# Fitting a nanobody to a Nocardioides sortase

How does a binder grip a surface where charged and polar groups lie among exposed rings? Covering a polar group costs it its water, so the binder has to offer a partner while also fitting the nonpolar patches nearby. That is the problem at this site on a sortase from Nocardioides. The structures and binding effects described here may be plausible, but all are predictions rather than measurements.

The target sequence: MPASADTSAAATKAVPSDGTPRDARLTIRAVGIHRLPVIAYRGKTDDAPGTRIQNRGIAAASNGPQGGTGPGGIGNYQVAAHRTSHGGVFRHTPSLHRGDKVIVDVRRWRYVYVVKKTRWVSFRSAKSLRAQRAEVPGHPGQKATRAYITISTCATPEDHARGNYWTDSLGNPEHRIDKVGVLVARLPNPFWKPQQR

The starting nanobody: QVQLQESGGGLVQAGGSLRLSCAASGTISSILSMGWYRQAPGKEREFVATILIDGSTLYADSVKGRFTISRDNAKNTVYLQMNSLKPEDTAVYYCAVDPWFPGSTTEVDDYWGQGTQVTVSS

Predicted structure:
Amino acid sequence: MPASADTSAAATKAVPSDGTPRDARLTIRAVGIHRLPVIAYRGKTDDAPGTRIQNRGIAAASNGPQGGTGPGGIGNYQVAAHRTSHGGVFRHTPSLHRGDKVIVDVRRWRYVYVVKKTRWVSFRSAKSLRAQRAEVPGHPGQKATRAYITISTCATPEDHARGNYWTDSLGNPEHRIDKVGVLVARLPNPFWKPQQR
Amino acid sequence: QVQLQESGGGLVQAGGSLRLSCAASGTISSILSMGWYRQAPGKEREFVATILIDGSTLYADSVKGRFTISRDNAKNTVYLQMNSLKPEDTAVYYCAVDPWFPGSTTEVDDYWGQGTQVTVSS
């Protein structure tokens, strides 16, 4: 395959961030999410501190040695929010399909990811949780060379539809539905106001 | 392992109606979401409507009030009722299905149909 034909749009490149954890704004037009706050915190997906953030009706992004990277960073930018409680801001994220865009605005940059895969996570399986939290989603032990995003929410209606009412100590259902995307572009943030501070 | 068959497309005058169907066959235990996308010549594929297992729906602004998505779980079939059709609705319509496969570390690709042509004449 000639490399030049598919790179004719080489001016649009996936330029990763340095991975610094930062608060951001999330937009996913295909599911009606517009500039949802995402609060960065040190921890791991769906732990108690992350749940307190999600209870505000917004999203939480975990980071650190047991978690992901910051917006646009090489590795796994892990973003979680409630499915059905506290406004259910991720009620429709399970409807995302390959090719749908996920936009993350942080400071002067807009990071554009494209959805590639759906992953099912069981909180009753340590192996499943390690795979969710891995640098390359689904591939624990593999060193990331690309910037991924994981959009994660509870599978409460799906679990209940099969008679599965199991919960963990935080009230989370057994399953999560994760939508995994890959960074494809970095653009100027149209909401960035450089004269502020 | 999953095959999707769209049907119900065709030629219709503006103001008319069509009903699209997408039947899923093969090895499916449950379906997480079913949805419709469309692509006009020279344009990007765009979201039209989706329905989740709990019955909740979402529509693109351009079709709200005119299109209705529904599903028949017994037949693994999703429908798109398209009323008050406009020439701007002319496109190839694709169904997309995410199967529900509960399991640790399972990655699941969504499935896409081959598409059905809808042409709305003025």

Numbering runs sequentially along each chain, not by an antibody scheme. Each round mutates the baseline, the best binder so far. Residues belong to the binder unless marked as the target's.

## Round 1: G103Y and T105V

In CDR3, G103 grazes target H175 and T105 rests against target S128. What do G103Y and T105V change?

The design draws level in the prediction, so the baseline stays. Y103 packs against target H175 and hydrogen-bonds to target N164, but V105 leaves target S128 and P102 leaves target R162. Gains and losses may cancel.

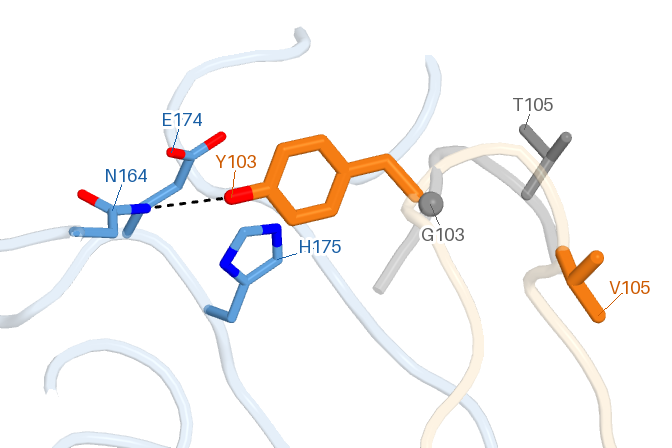
G103Y and T105V near target N164, E174 and H175, with the old binder overlaid on the new pose, old side chains gray, new ones orange and target residues blue. Only one of the repeated predictions is pictured each time, with dashes for its possible hydrogen bonds; the description keeps to bonds found in a majority of the models.

## Round 2: L58N, T106G and D110E

L58 in CDR2 touches target V31 and H92. In CDR3, T106 pairs its backbone with that of target W120, while D110 lies against target H97 and holds target R98 by a salt bridge and a bond to its backbone. How do L58N, T106G and D110E fare?

They come out far ahead in the prediction and form the new baseline. Those contacts all persist, N58 adds a hydrogen bond to target H92, and T50 gains one to target S95, although E107 loses its salt bridge to target R119. Better polar pairing may contribute, but no single mutation can take the credit.

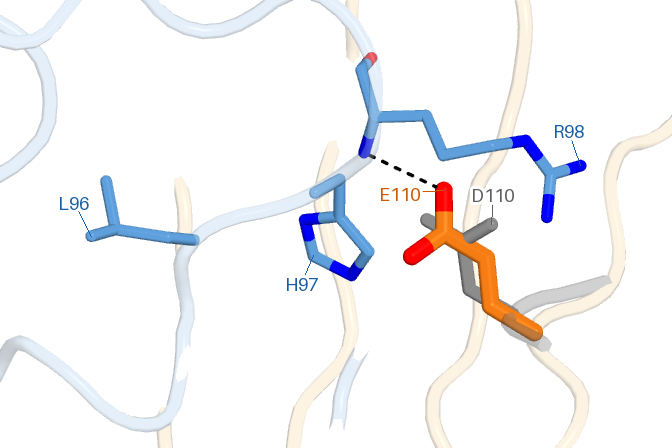
D110E beside target L96, H97 and R98.

## Round 3: L32Q, S33L and V108L

In CDR1, L32 nestles among target P94, W120, E158 and I177, and S33 meets target S95. V108 in CDR3 bonds to the backbone of target T118 and touches target W120. Do L32Q, S33L and V108L suit these places?

The design underperforms badly in silico and is dropped. Q32 hydrogen-bonds to target E158 but gives up leucine's other partners, while L33 and L108 add packing. Lost nonpolar contact at position 32 is a plausible cause, as is bulk at 33.

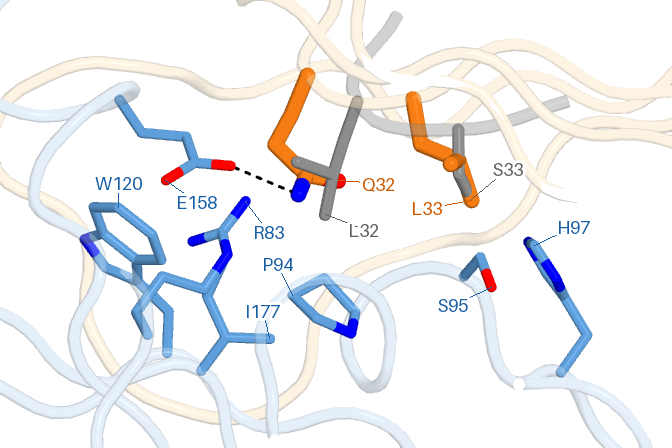
L32Q and S33L among target P94, S95, H97, W120, E158 and I177.

## Round 4: D54R, S56Y and P102W

In CDR2, D54 skims target R91, and S56 skims target R91 and H92. P102 in CDR3 leans on target R162. What comes of the larger side chains in D54R, S56Y and P102W?

They come out behind in the prediction and are discarded. R54 reaches target P157, Y56 meets target H92, and W102 stays against target R162. These contacts do not explain the decline.

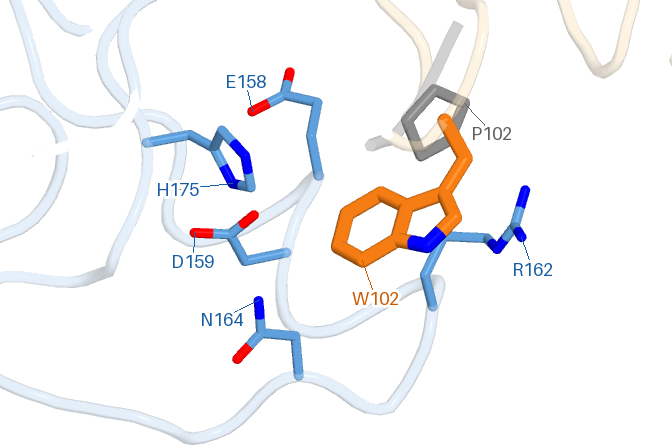
P102W near target E158, R162, N164 and H175.

## Round 5: D54E, D98F and T105A

D54 lies just within reach of target R91. In CDR3, D98 forms a salt bridge with target K179, and T105 touches target W120 and S122. Where do D54E, D98F and T105A lead?

This variant underperforms in silico, leaving the baseline in place. F98 trades the salt bridge for packing against target T118, and A105 retains little contact. T50 and L52 also loosen their hold on target S95, perhaps because the rigid ring disturbs that patch.

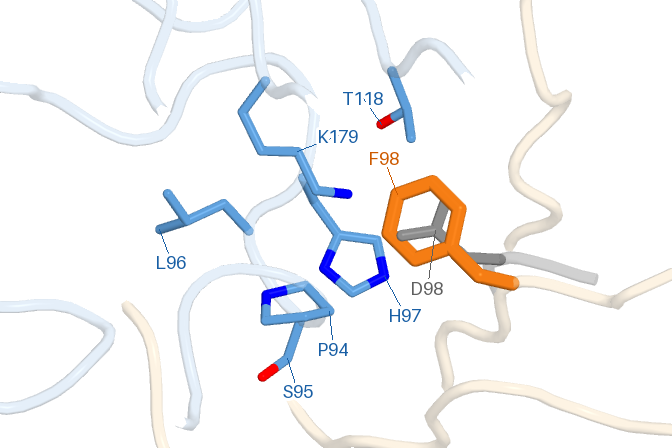
D98F among target P94, S95, H97, T118 and K179.

## Round 6: S104D

S104 in CDR3 only brushes target W120 and H175. Does the charge added by S104D matter?

The prediction is essentially unchanged, and serine stays. D104 remains just as peripheral, which probably explains the tolerance.

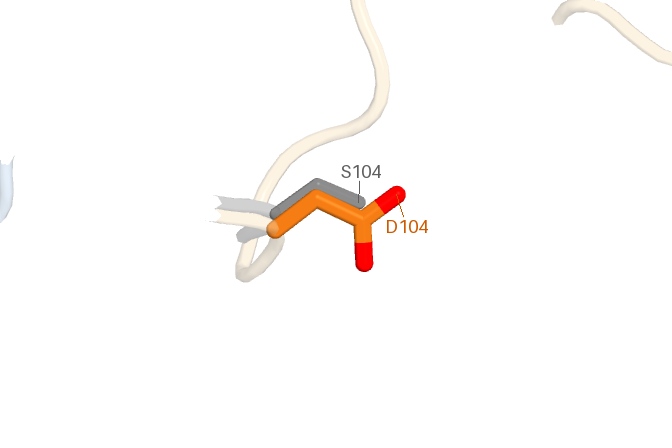
S104D, with no target residue close enough to draw.

## Round 7: E107P

E107 in CDR3 makes a salt bridge with target K117. What happens when E107P stiffens the loop?

Proline comes out behind in the prediction and is not kept. It has only faint contact with target T118 and R119. The missing charge pair is the likely cost, though proline may also strain a stretch that pairs with the target's strand.

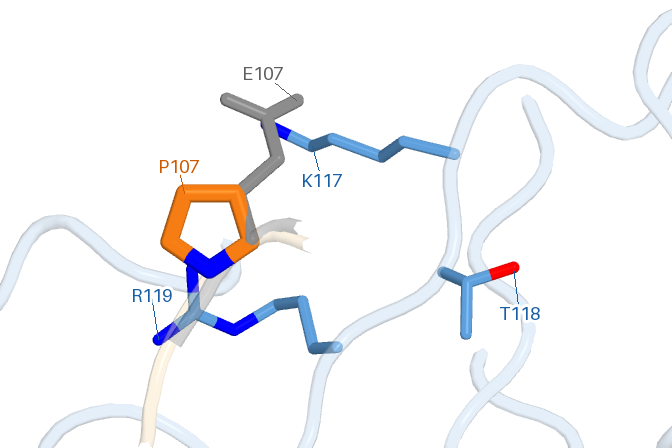
E107P beside target K117, T118 and R119.

## Round 8: S56I and A96G

S56 hovers at the edge of target R91 and H92, while A96, at the base of CDR3, sits against target H97. How does the balance shift with S56I and A96G?

The pair underperforms in silico and is set aside. I56 now packs against both its target neighbours, but G96 nearly loses target H97. Alanine's methyl group may matter more than the added packing, though the effects are not separated.

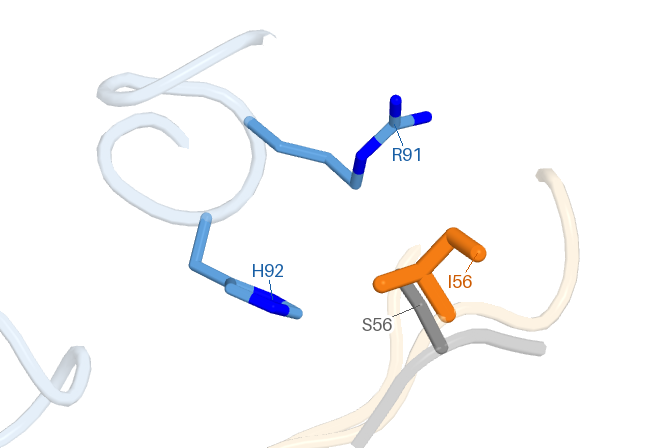
S56I next to target R91 and H92.

## Round 9: W100F and V108F

W100 in CDR3 contacts target W120, E158 and R162. V108 touches target W120 and pairs with the backbone of target T118. What do W100F and V108F bring?

The result is a near tie in silico, and the baseline holds. F100 loses target E158, while F108 keeps its contacts and adds packing against target T118. Both positions seem to accept another hydrophobic side chain, unless opposing effects cancel.

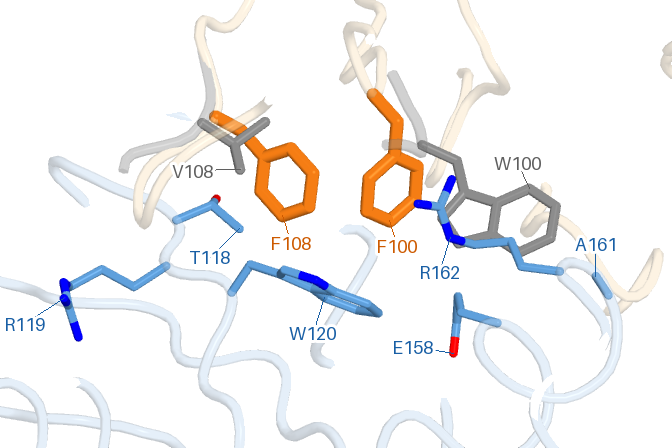
W100F and V108F around target T118, W120, E158 and R162.

## Round 10: S33N, T50Y and E110T

S33 and CDR2's T50 both touch target S95, with T50 hydrogen-bonding to it. E110 spans target H97 and R98. How does the site receive S33N, T50Y and E110T?

In the prediction they come out behind, so none is retained. N33 slips off target S95, Y50 reaches target H97 but lacks the hydrogen bond, and T110 lets go of target R98. Any of these losses could be responsible.

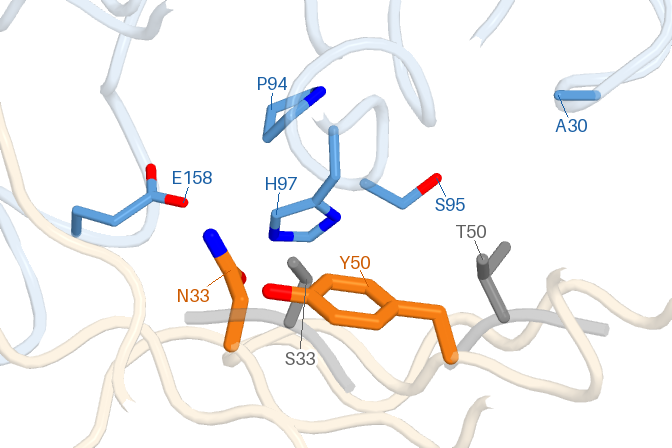
T50Y and S33N near target P94, S95, H97 and E158.

## Round 11: N58S

N58 lies against target V31 and hydrogen-bonds to target H92. What follows when N58S offers a smaller polar group?

Serine underperforms in silico, and asparagine remains. S58 merely skirts target A30, V31 and H92, suggesting that polarity helps here only with enough reach.

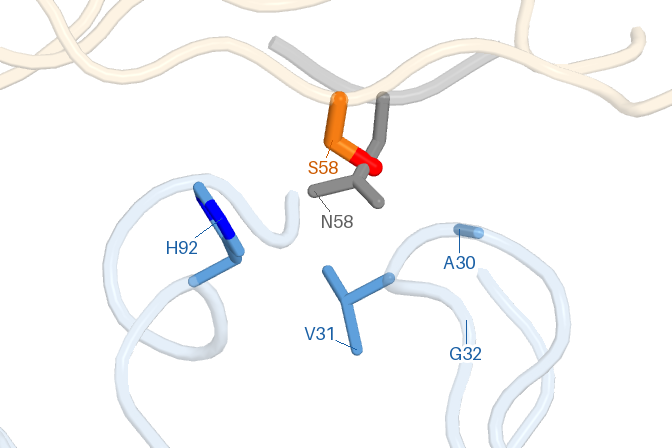
N58S beside target A30, V31, G32 and H92.

## Round 12: T57H and D98M

T57 in CDR2 scarcely meets target H92, and D98 pairs with the charge of target K179. What is the effect of T57H and D98M?

Together they outperform the baseline in silico and are carried forward. H57 has no stable target contact, while M98 gives up the salt bridge and packs against target T118. Phenylalanine made the same trade in round 5, so methionine's flexibility may be what suits this space. An indirect contribution from H57 remains possible.

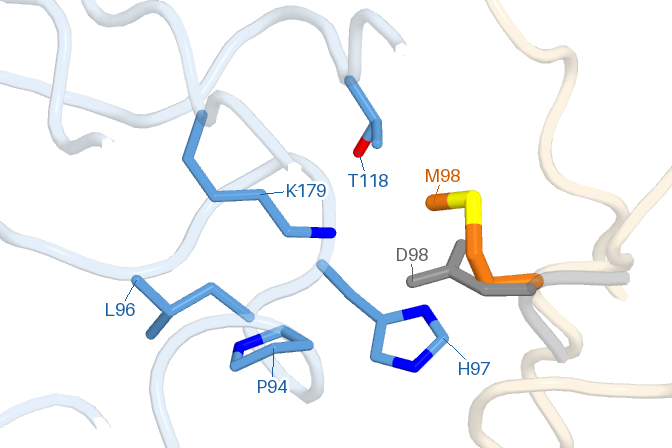
D98M among target P94, L96, H97, T118 and K179.

## Round 13: T50I and S104E

T50 hydrogen-bonds to target S95, and S104 sits at the fringe of target W120 and H175. How do T50I and S104E compare?

They come out far behind in the prediction and are dropped. I50 still touches target S95 but has no hydroxyl to bond with, and S33 loses its contacts with target S95 and H97. Since E104 stays peripheral and aspartate was tolerated there, T50I is the likelier cause.

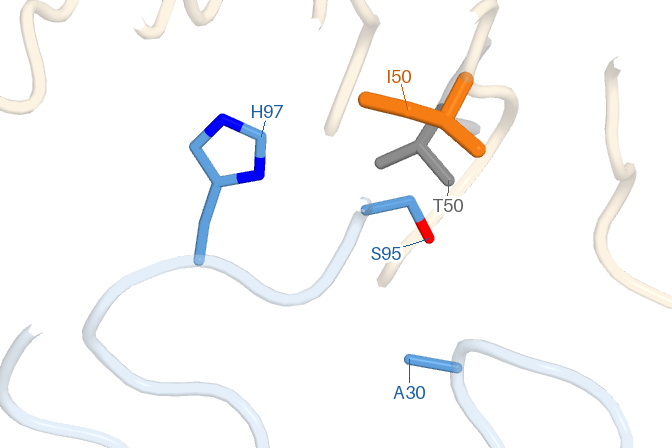
T50I near target A30, S95 and H97.

## Round 14: S33Q

In this baseline, S33 touches target S95 and hydrogen-bonds to target H97. What does the longer reach of S33Q do?

The mutation underperforms in silico, so serine stays. Q33 keeps target S95 but loses the hydrogen bond, and framework Y37 parts from target D100. Leucine and asparagine also appeared here in losing designs, which suggests there is little room.

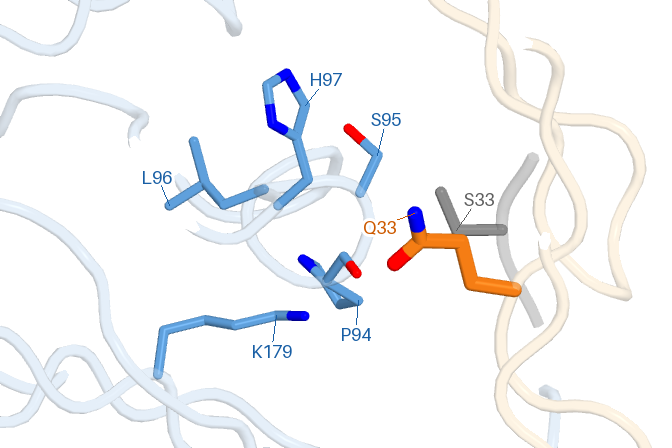
S33Q beside target P94, S95, L96 and H97.

## Round 15: S56D, M98F and E110I

S56 grazes target H92, M98 rests on target T118, and E110 touches target H97 while gripping target R98 by charge and hydrogen bond. Where do S56D, M98F and E110I leave the design?

It comes out behind by a wide margin in the prediction, and the baseline stands. D56 gains a hydrogen bond to target H92 and F98 still meets target T118, but I110 has no lasting contact. Losing the glutamate probably hurts, and the ring at 98 may add to the cost.

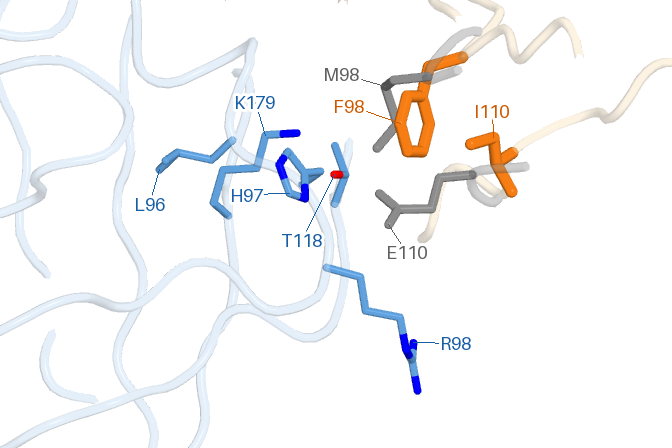
M98F and E110I with target H97, R98, T118 and K179.

## Round 16: F101N

F101 in CDR3 has no consistent contact with the target. Does F101N make a difference?

It outperforms in silico and becomes the baseline. N101 itself only brushes target W120, but neighbouring P102 now packs against that residue and hydrogen-bonds to it through the proline's backbone. M98 also reaches target H97. Although some packing is lost elsewhere, the loop may settle into a better fit.

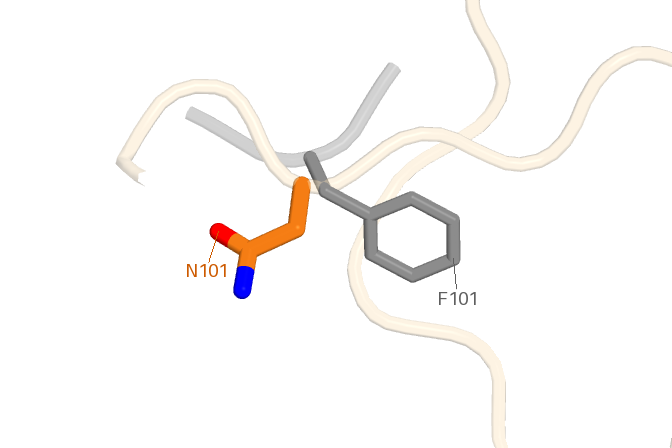
F101N, with no target residue near enough to be shown.

## Round 17: L52T and E110D

L52 in CDR2 covers target P94 and S95. E110 lies along target H97 and R98, bonding to the latter's backbone. What results from shortening both with L52T and E110D?

The design underperforms heavily in silico and is not adopted. T52 hardly reaches target S95, and T50 loses its hydrogen bond there. D110 bonds to target H97 and the backbone of target R98 but no longer packs against them. Both positions may need their length.

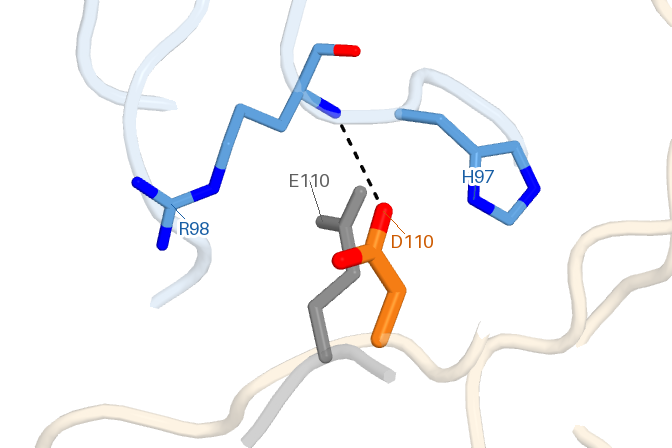
E110D beside target H97 and R98.

## The resulting design

The best design is that of round 16, carrying T57H, L58N, D98M, F101N, T106G and D110E. It comes out far ahead of the start in the prediction, with a confidently modelled interface.

Its sequence: QVQLQESGGGLVQAGGSLRLSCAASGTISSILSMGWYRQAPGKEREFVATILIDGSHNYADSVKGRFTISRDNAKNTVYLQMNSLKPEDTAVYYCAVMPWNPGSTGEVDEYWGQGTQVTVSS

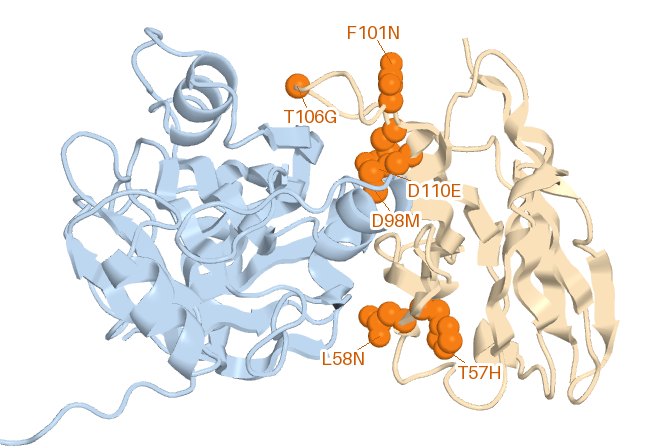
The final complex, with the target pale blue, the binder pale orange and side chains that differ from the start as orange spheres.

## What this target wants

The predictions favor a CDR3 that runs along the target's strand, with G106 and V108 pairing backbone to backbone with target W120 and T118. Glutamates flank this pairing, E107 meeting target K117 and E110 reaching target H97 and R98. Hydrophobic side chains suit positions 32, 52, 100 and 108, with flexible methionine at 98, while asparagine is preferred to phenylalanine at 101.

Around target S95 and H97, the models favor small residues at 33 and 96 and threonine's hydroxyl at 50, supported by framework Y37 and W112. Position 58 prefers asparagine's reach, although its hydrogen bond goes to the backbone of target A30 in the final model.

The predictions argue most directly against enlarging S33, shortening N58 or placing proline at 107. Combined mutations also caution against polar replacements for L32 or L52, phenylalanine at 98, and giving up T50 or E110. Extra bulk at the rim adds contacts but shows no predicted benefit in the combinations tried.